# Fitting a helical minibinder to a fungal glycoside hydrolase

The surface this binder covers is a patch of beta strands, bordered by loops and a bit of helix, with aromatic, aliphatic, polar and acidic side chains. It belongs to a glycoside hydrolase family 16 protein from Phanerochaete carnosa, and a 67-residue minibinder lies against it with two helices. All structures and binding effects here come from computation, not experiment.

Target sequence: MSKSQEASGTVDTHETGNSWKGTFTVDDVEYLFSATMNPNVSAFTISDAKLHYNDTEDLTGSSVDYYGTVGKELNVTLENGVTITGSLEVGTAVYPETNIVGSGTWNARPAIVSLR

Starting binder: QALQALLNLQALVAAAEAILMRVRRRQRGRRGASARSRRFLRQFQQWLRQQRRQLRRQLRRQQRRQQ

Folding the sequences together gives this model.
């Protein structure tokens, strides 16, 4: 069924700000989007990022293009309509708000189950 | 500062132009691109036109300062 779905996760940049990774959990699977960023920005973290998609089949592929902005918030739109959003952690906000583009690759892995 | 912002905008537009070429090739290579893919292309082209406009404005501003 083609319905809008939301998942929670995190976003972290590489220390040089030229790439970033989003990690999102859907059921027992972690979906990782590893992407380039143009231009480079100062490094940031988002501890409560949101992924909007229709079906987990949307969370696949290599060389998936995106465009968006980063400032106090990240807002990106992927080629297939998936979006990733979230507020940057205090102290890591990008100034001024910056337009960004790039490409990334989806990977999936089993979600880590905490043993008590 | 202002020069770095101009250089960043130039880099952004150059990277976006490369993406546009790639997206158009993928859609041209199939008889029917999906509705989501066509929507992305329209939105991306509109967004890129805005960035190109900003670049032209900043280049004109820099040229005026050099006079």
């Amino acid at each position: 069924m083609s319905k809008s779905q939301e998942a929670s996760g995190t976003v972290d940049t590489h220390e040089t700000g030229n790439s970033w990774k989003g990690t999102f959990t859907v059921d027992d699977v972690e979906y990782l989007f590893s992407a380039t960023m143009n231009p480079n920005v100062s490094a940031f973290t988002i501890s409560d990022a949101k992924l909007h998609y229709n079906d987990t089949e949307d969370l696949t592929g290599s060389s998936v293009d995106y465009y968006g902005t980063v400032g106090k918030e990240l807002n990106v739109t992927l080629e297939n309509g998936v979006t990733i959003t979230g507020s940057l952690e205090v102290g890591t906000a990008v100034y001024p708000e910056t337009n960004i583009v790039g490409s990334g690759t989806w990977n999936a892995r089993p979600a880590i189950v905490s043993l008590r | 500062q202002a020069l770095q912002a101009l250089l960043n905008l130039q880099a952004l537009v150059a990277a976006a132009e490369a993406i546009l070429m790639r997206v158009r090739r993928r859609q041209r290579g199939r008889r029917g691109a999906s509705a989501r893919s066509r929507r992305f292309l329209r939105q991306f082209q509109q967004w890129l036109r805005q960035q190109r406009r900003q670049l032209r404005r900043q280049l004109r501003r820099q040229q005026r300062r050099q006079q």

Each round applies mutations to the current lead, the best binder so far, and compares the result with it.

## Round 1: R22L+F40R

R22L+F40R brings a large predicted loss. In the starting binder, R22 on helix 1 forms a salt bridge with target D65 and a hydrogen bond with S103, while F40 on helix 2 rests against target Y67, T77, L78 and E79. Leucine cannot make those polar links, and arginine replaces a ring with a flexible, charged chain. The variant has no reliable placement, and either mutation could be responsible.

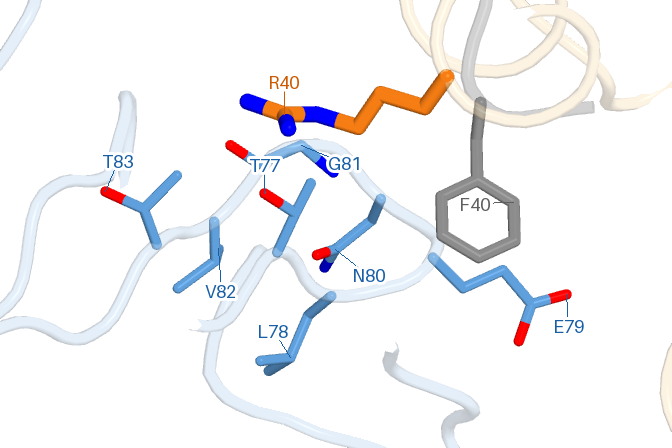
F40R with the variant overlaid on the earlier pose, showing the old side chain in gray, the new in orange and target residues, including T77, L78 and E79, in blue. Dashes in these pictures mark polar contacts in a single prediction; the text goes by what most predictions agree on, which may be fewer bonds.

## Round 2: A15L+R26M

With A15L+R26M, computed binding goes down sharply. On helix 1, the lead's small A15 touches target N38, and R26 pairs with the acidic D65 and E79. Leucine may crowd the first spot, and methionine removes the charge from the second. No dependable pose emerges to tell these explanations apart.

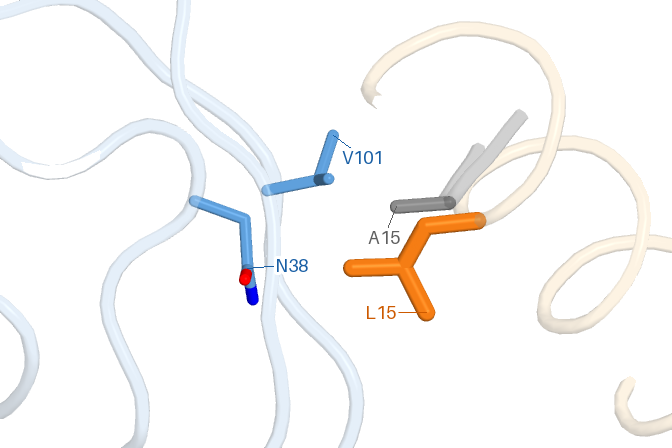
A15L beside target N38 and V101.

## Round 3: N8I+Q51S

N8I+Q51S is far inferior by the score. Binder position 8 still touches target P39, and S51 keeps the hydrogen bond to target N99, though it loses glutamine's packing there. Binder Q43 and W47 even gain hydrogen bonds, to target Y67 and the G68 backbone respectively. The contacts do not explain so large a drop.

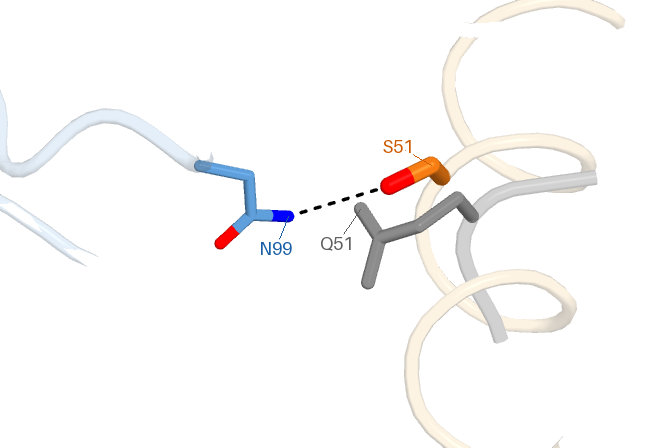
Q51S beside target N99.

## Round 4: R36Q+Q51E

The modelled interaction gets weaker with R36Q+Q51E. On helix 2, Q36 keeps arginine's hydrogen bond to the target's N80 backbone and packs against that residue, but the salt bridge to D58 disappears. E51 preserves glutamine's contacts with target N99. The lost charge pair is a plausible cause, although the added negative charge could also matter.

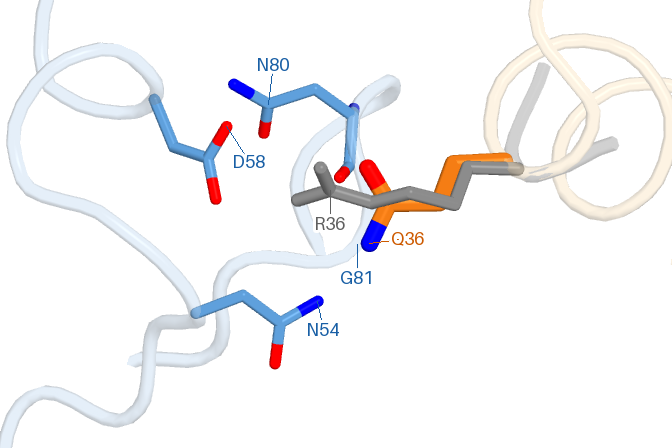
R36Q among target N54, D58, N80 and G81.

## Round 5: Q51H

Q51H is expected to hurt. Like glutamine, histidine hydrogen-bonds to target N99 and packs against it. Elsewhere, binder W47 loses touch with N99 while F40 reaches target D65. The rigid ring may fit less comfortably than a flexible amide, but these small shifts offer no clear explanation.

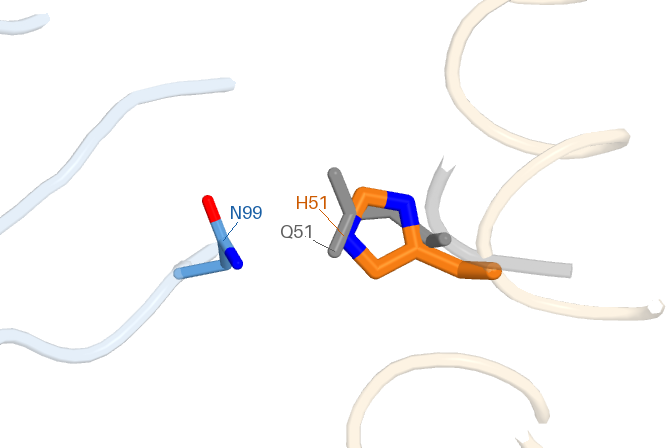
Q51H next to target N99.

## Round 6: F40H

Computed binding falls steeply with F40H, and the binder has no trustworthy position on the target. Histidine keeps a flat ring but is smaller and more polar than phenylalanine. Since this mutation stands alone, it suggests that the patch around target Y67 and L78 favors a nonpolar partner, which would also fit round 1.

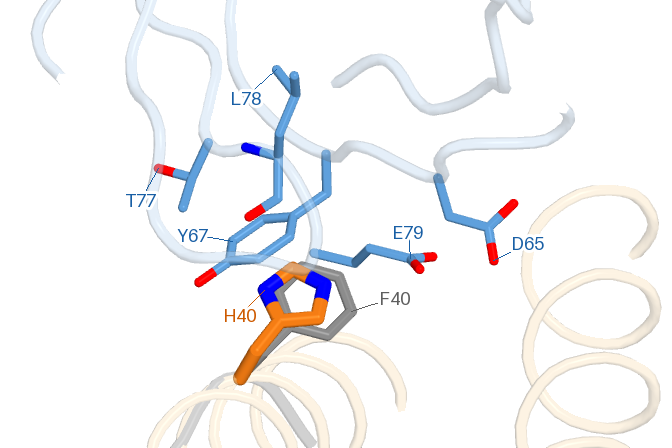
F40H with target D65, Y67, T77, L78 and E79.

## Round 7: W47I

W47I gives a predicted gain and becomes the current lead. The tryptophan on helix 2 spans target Y67, N99 and V101, whereas isoleucine touches only Y67. Binder Q51 also loses its hydrogen bond to N99. In exchange, binder F40 gains packing against target D65 and Y66, and Q43 against Y67. Removing the bulky ring may let the helix settle better on this strand.

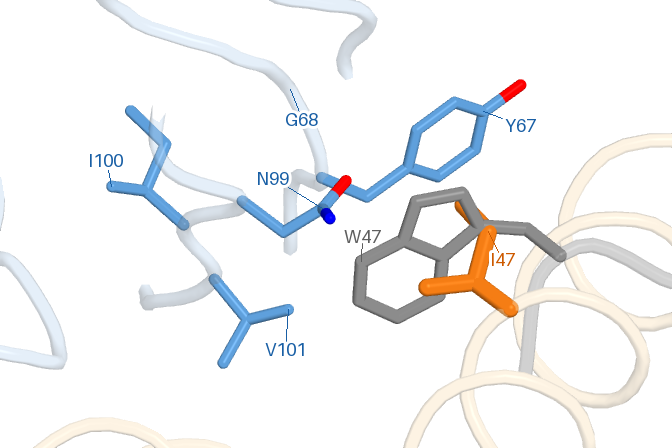
W47I near target Y67, N99 and V101.

## Round 8: I19H

I19H makes the modelled interaction much weaker, leaving the binder's placement uncertain. In the lead, I19 on helix 1 lies against target D65, V101 and G102. Valine and the exposed backbone of a glycine make a natural seat for an aliphatic side chain, so a polar ring probably suits it poorly.

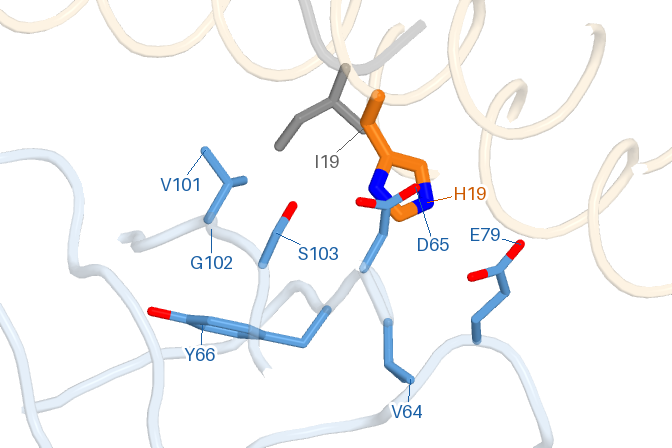
I19H, superimposed on the earlier pose, near target D65, V101 and G102.

## Round 9: L12N+F40L

A large predicted loss follows L12N+F40L, with no convincing pose. The lead's L12 on helix 1 covers target P39, N99, I100 and V101, a mostly nonpolar patch that asparagine seems ill suited to. At binder position 40, leucine stays hydrophobic but gives up the broad ring that spans target Y67 and its neighbors. Either change could be costly.

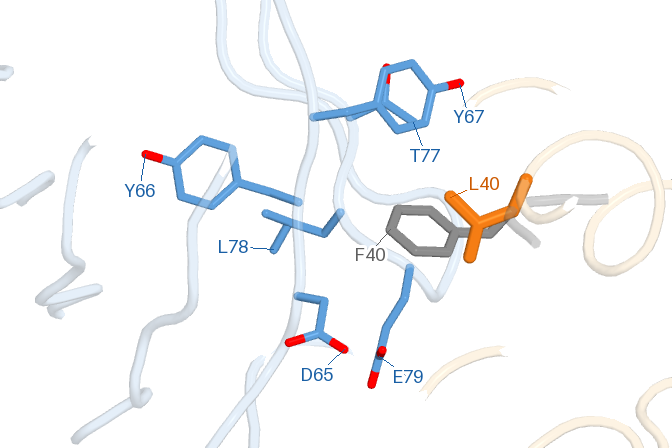
F40L among target D65, Y66, Y67, L78 and E79.

## Round 10: R22Y+R26N

R22Y+R26N is expected to hurt badly. The lead's two arginines face target D65, and R26 also reaches E79. Tyrosine and asparagine can hydrogen-bond, but neither carries the charge for a salt bridge. The complex is too uncertain to read, though the result suggests that polarity alone does not satisfy this acidic patch.

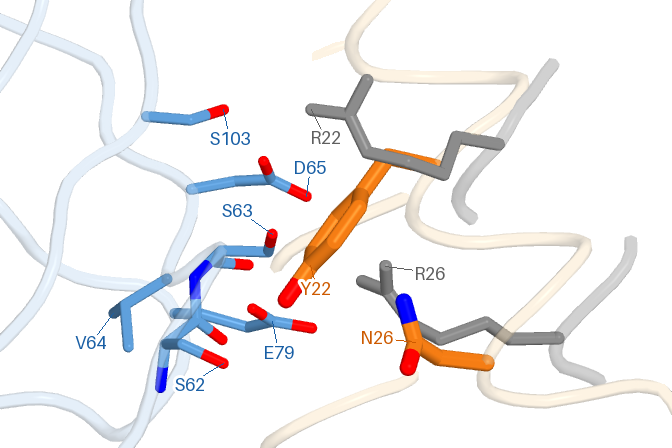
R22Y+R26N, overlaid on the earlier pose, near target D65, E79 and S103.

## Round 11: A16W+R36K

For A16W+R36K, computed binding goes far down and no reliable pose is found. A16 on helix 1 only grazes target V101, and tryptophan may be too big for the gap. Lysine keeps the charge R36 offers target D58, but lacks the forked tip that may help arginine reach the N80 backbone too. The two effects cannot be separated.

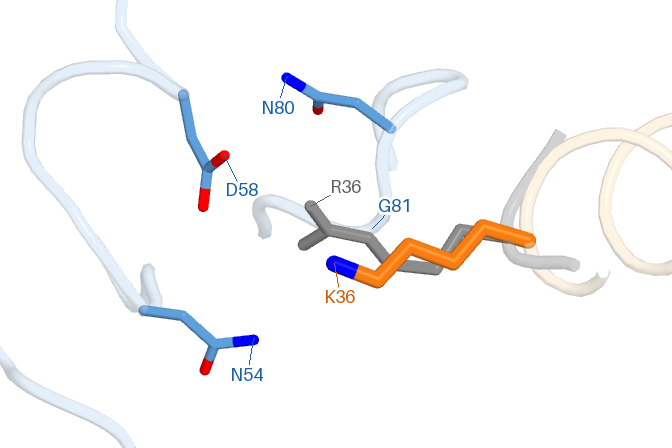
R36K near target D58 and N80.

## Round 12: S37I

S37I leaves the modelled interaction about the same, and the lead is kept. Serine and isoleucine alike only brush target E79. This helix 2 position appears to sit at the rim, where extra hydrophobic bulk finds little to cover.

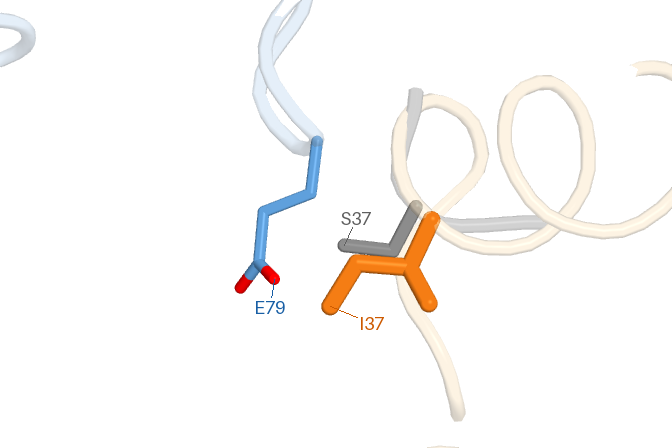
S37I beside target E79.

## Round 13: I19H+Q51S

I19H+Q51S is much inferior by the score, with the binding arrangement unresolved. It replaces the isoleucine over target V101 and G102 and shortens the side chain beside target N99. I19H alone causes a large predicted loss in round 8, so it could account for this result, and serine does not rescue it.

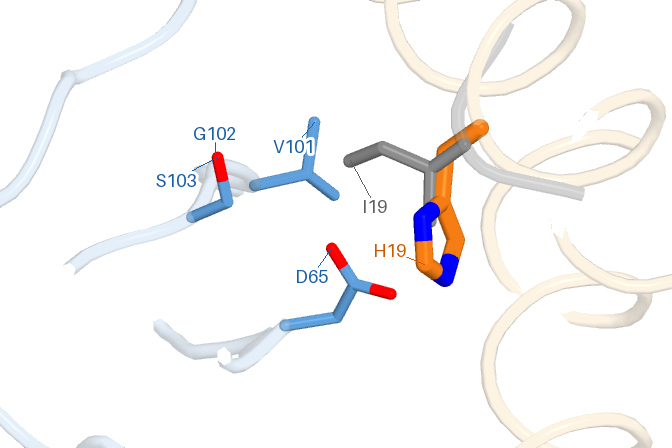
I19H with target D65, V101, G102 and S103.

## Round 14: R36Y+I47V

R36Y+I47V yields a predicted loss. Y36 hydrogen-bonds to target N54 and lies against N80 and G81, but gives up the D58 salt bridge and the bond to the N80 backbone. The shorter V47 only skims target Y67 and N99, while binder A16 gains packing on V101. Both the missing charge and the looser fit at Y67 could contribute.

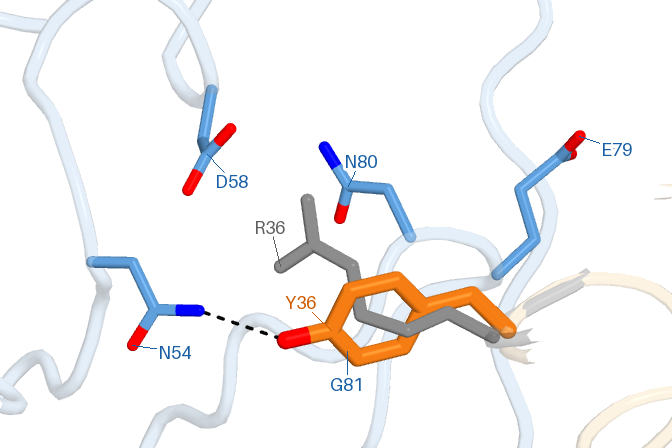
R36Y among target N54, D58, N80 and G81.

## Round 15: L12F+F44L

The modelled interaction gets stronger with L12F+F44L, which joins W47I in the current lead. F12 keeps leucine's contacts with target N99, I100 and V101 but leaves P39. On helix 2, L44 stays on target Y67 and withdraws from V101, which binder A16 now packs against. More bulk on one helix and less on the other may improve the fit around V101, but neither mutation can be credited alone.

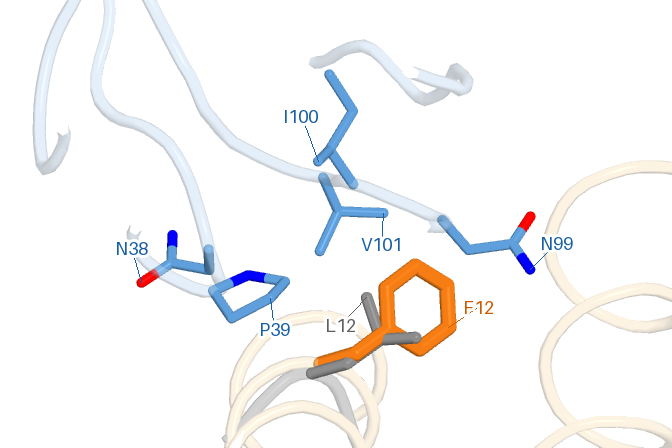
L12F near target P39, N99, I100 and V101.

## Round 16: F12Y

Computed binding holds roughly steady with F12Y, so the lead retains phenylalanine. Tyrosine covers the same stretch of target N99, I100 and V101 and also reaches P39. The site seems to tolerate the added hydroxyl without rewarding it.

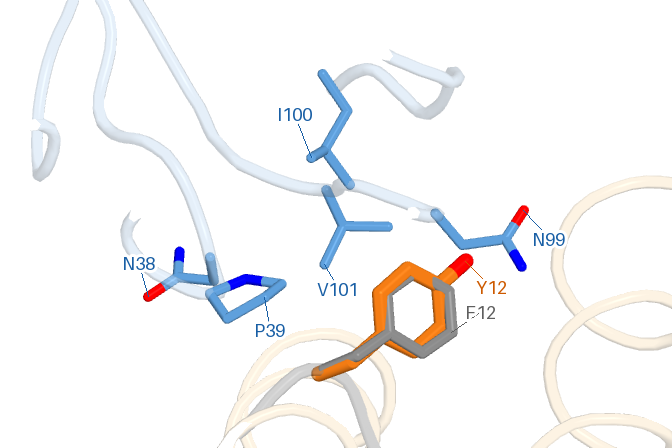
F12Y alongside target P39, N99, I100 and V101.

## Round 17: I19F

I19F is inferior by the score. Phenylalanine still touches target D65, V101 and G102, but binder R22 loses its salt bridge to D65, and A16 its packing on V101. Binder N8 shifts from target P39 to P96, and Q51 regains its hydrogen bond to N99. The larger ring probably displaces helix 1. Together with I19H, this points to a preference for a compact aliphatic side chain.

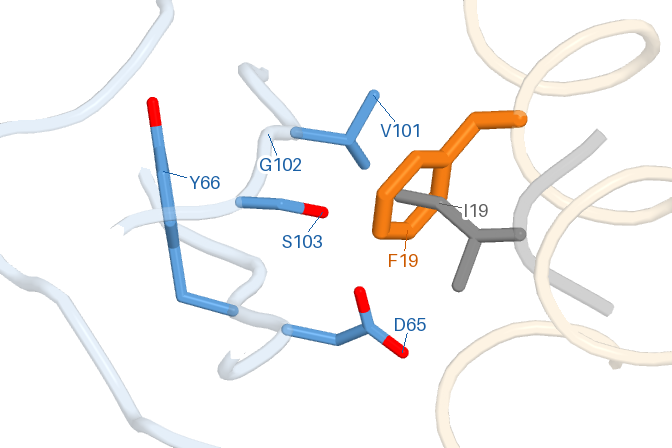
I19F near target D65, V101 and G102.

## The final design and what the target wants

The best design carries L12F+F44L+W47I. It is far superior to the starting binder by the score, and its interface is predicted with confidence.

Final binder: QALQALLNLQAFVAAAEAILMRVRRRQRGRRGASARSRRFLRQLQQILRQQRRQLRRQLRRQQRRQQ

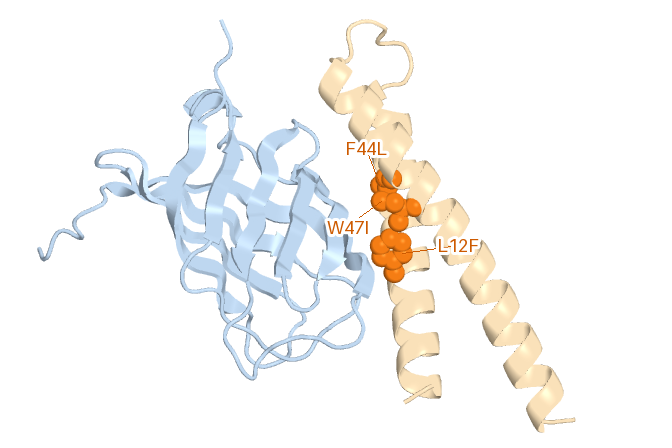
The final complex, with the target pale blue, the binder pale orange and the side chains that differ from the start as orange spheres.

The predictions favor a hydrophobic center over target Y67 and V101, with carefully sized side chains. On the binder, that means isoleucine at 19, phenylalanine at 40, and isoleucine over tryptophan at 47. Phenylalanine or tyrosine works at 12 alongside leucine at 44. Histidine at 19 or 40 and phenylalanine at 19 are best avoided, as each lowers computed binding by itself.

Around that center, the predictions favor keeping binder R22 and R26 against target D65 and E79, and R36 against D58. Small alanines at 15 and 16 also look safest. These preferences are less certain, since all come from paired mutations.

At the margins, glutamine remains the choice at binder position 51, while 37 accepts serine or isoleucine. Extra contacts are no goal in themselves: both predicted gains come with replacement side chains that touch less of the target, apparently letting their neighbors sit better.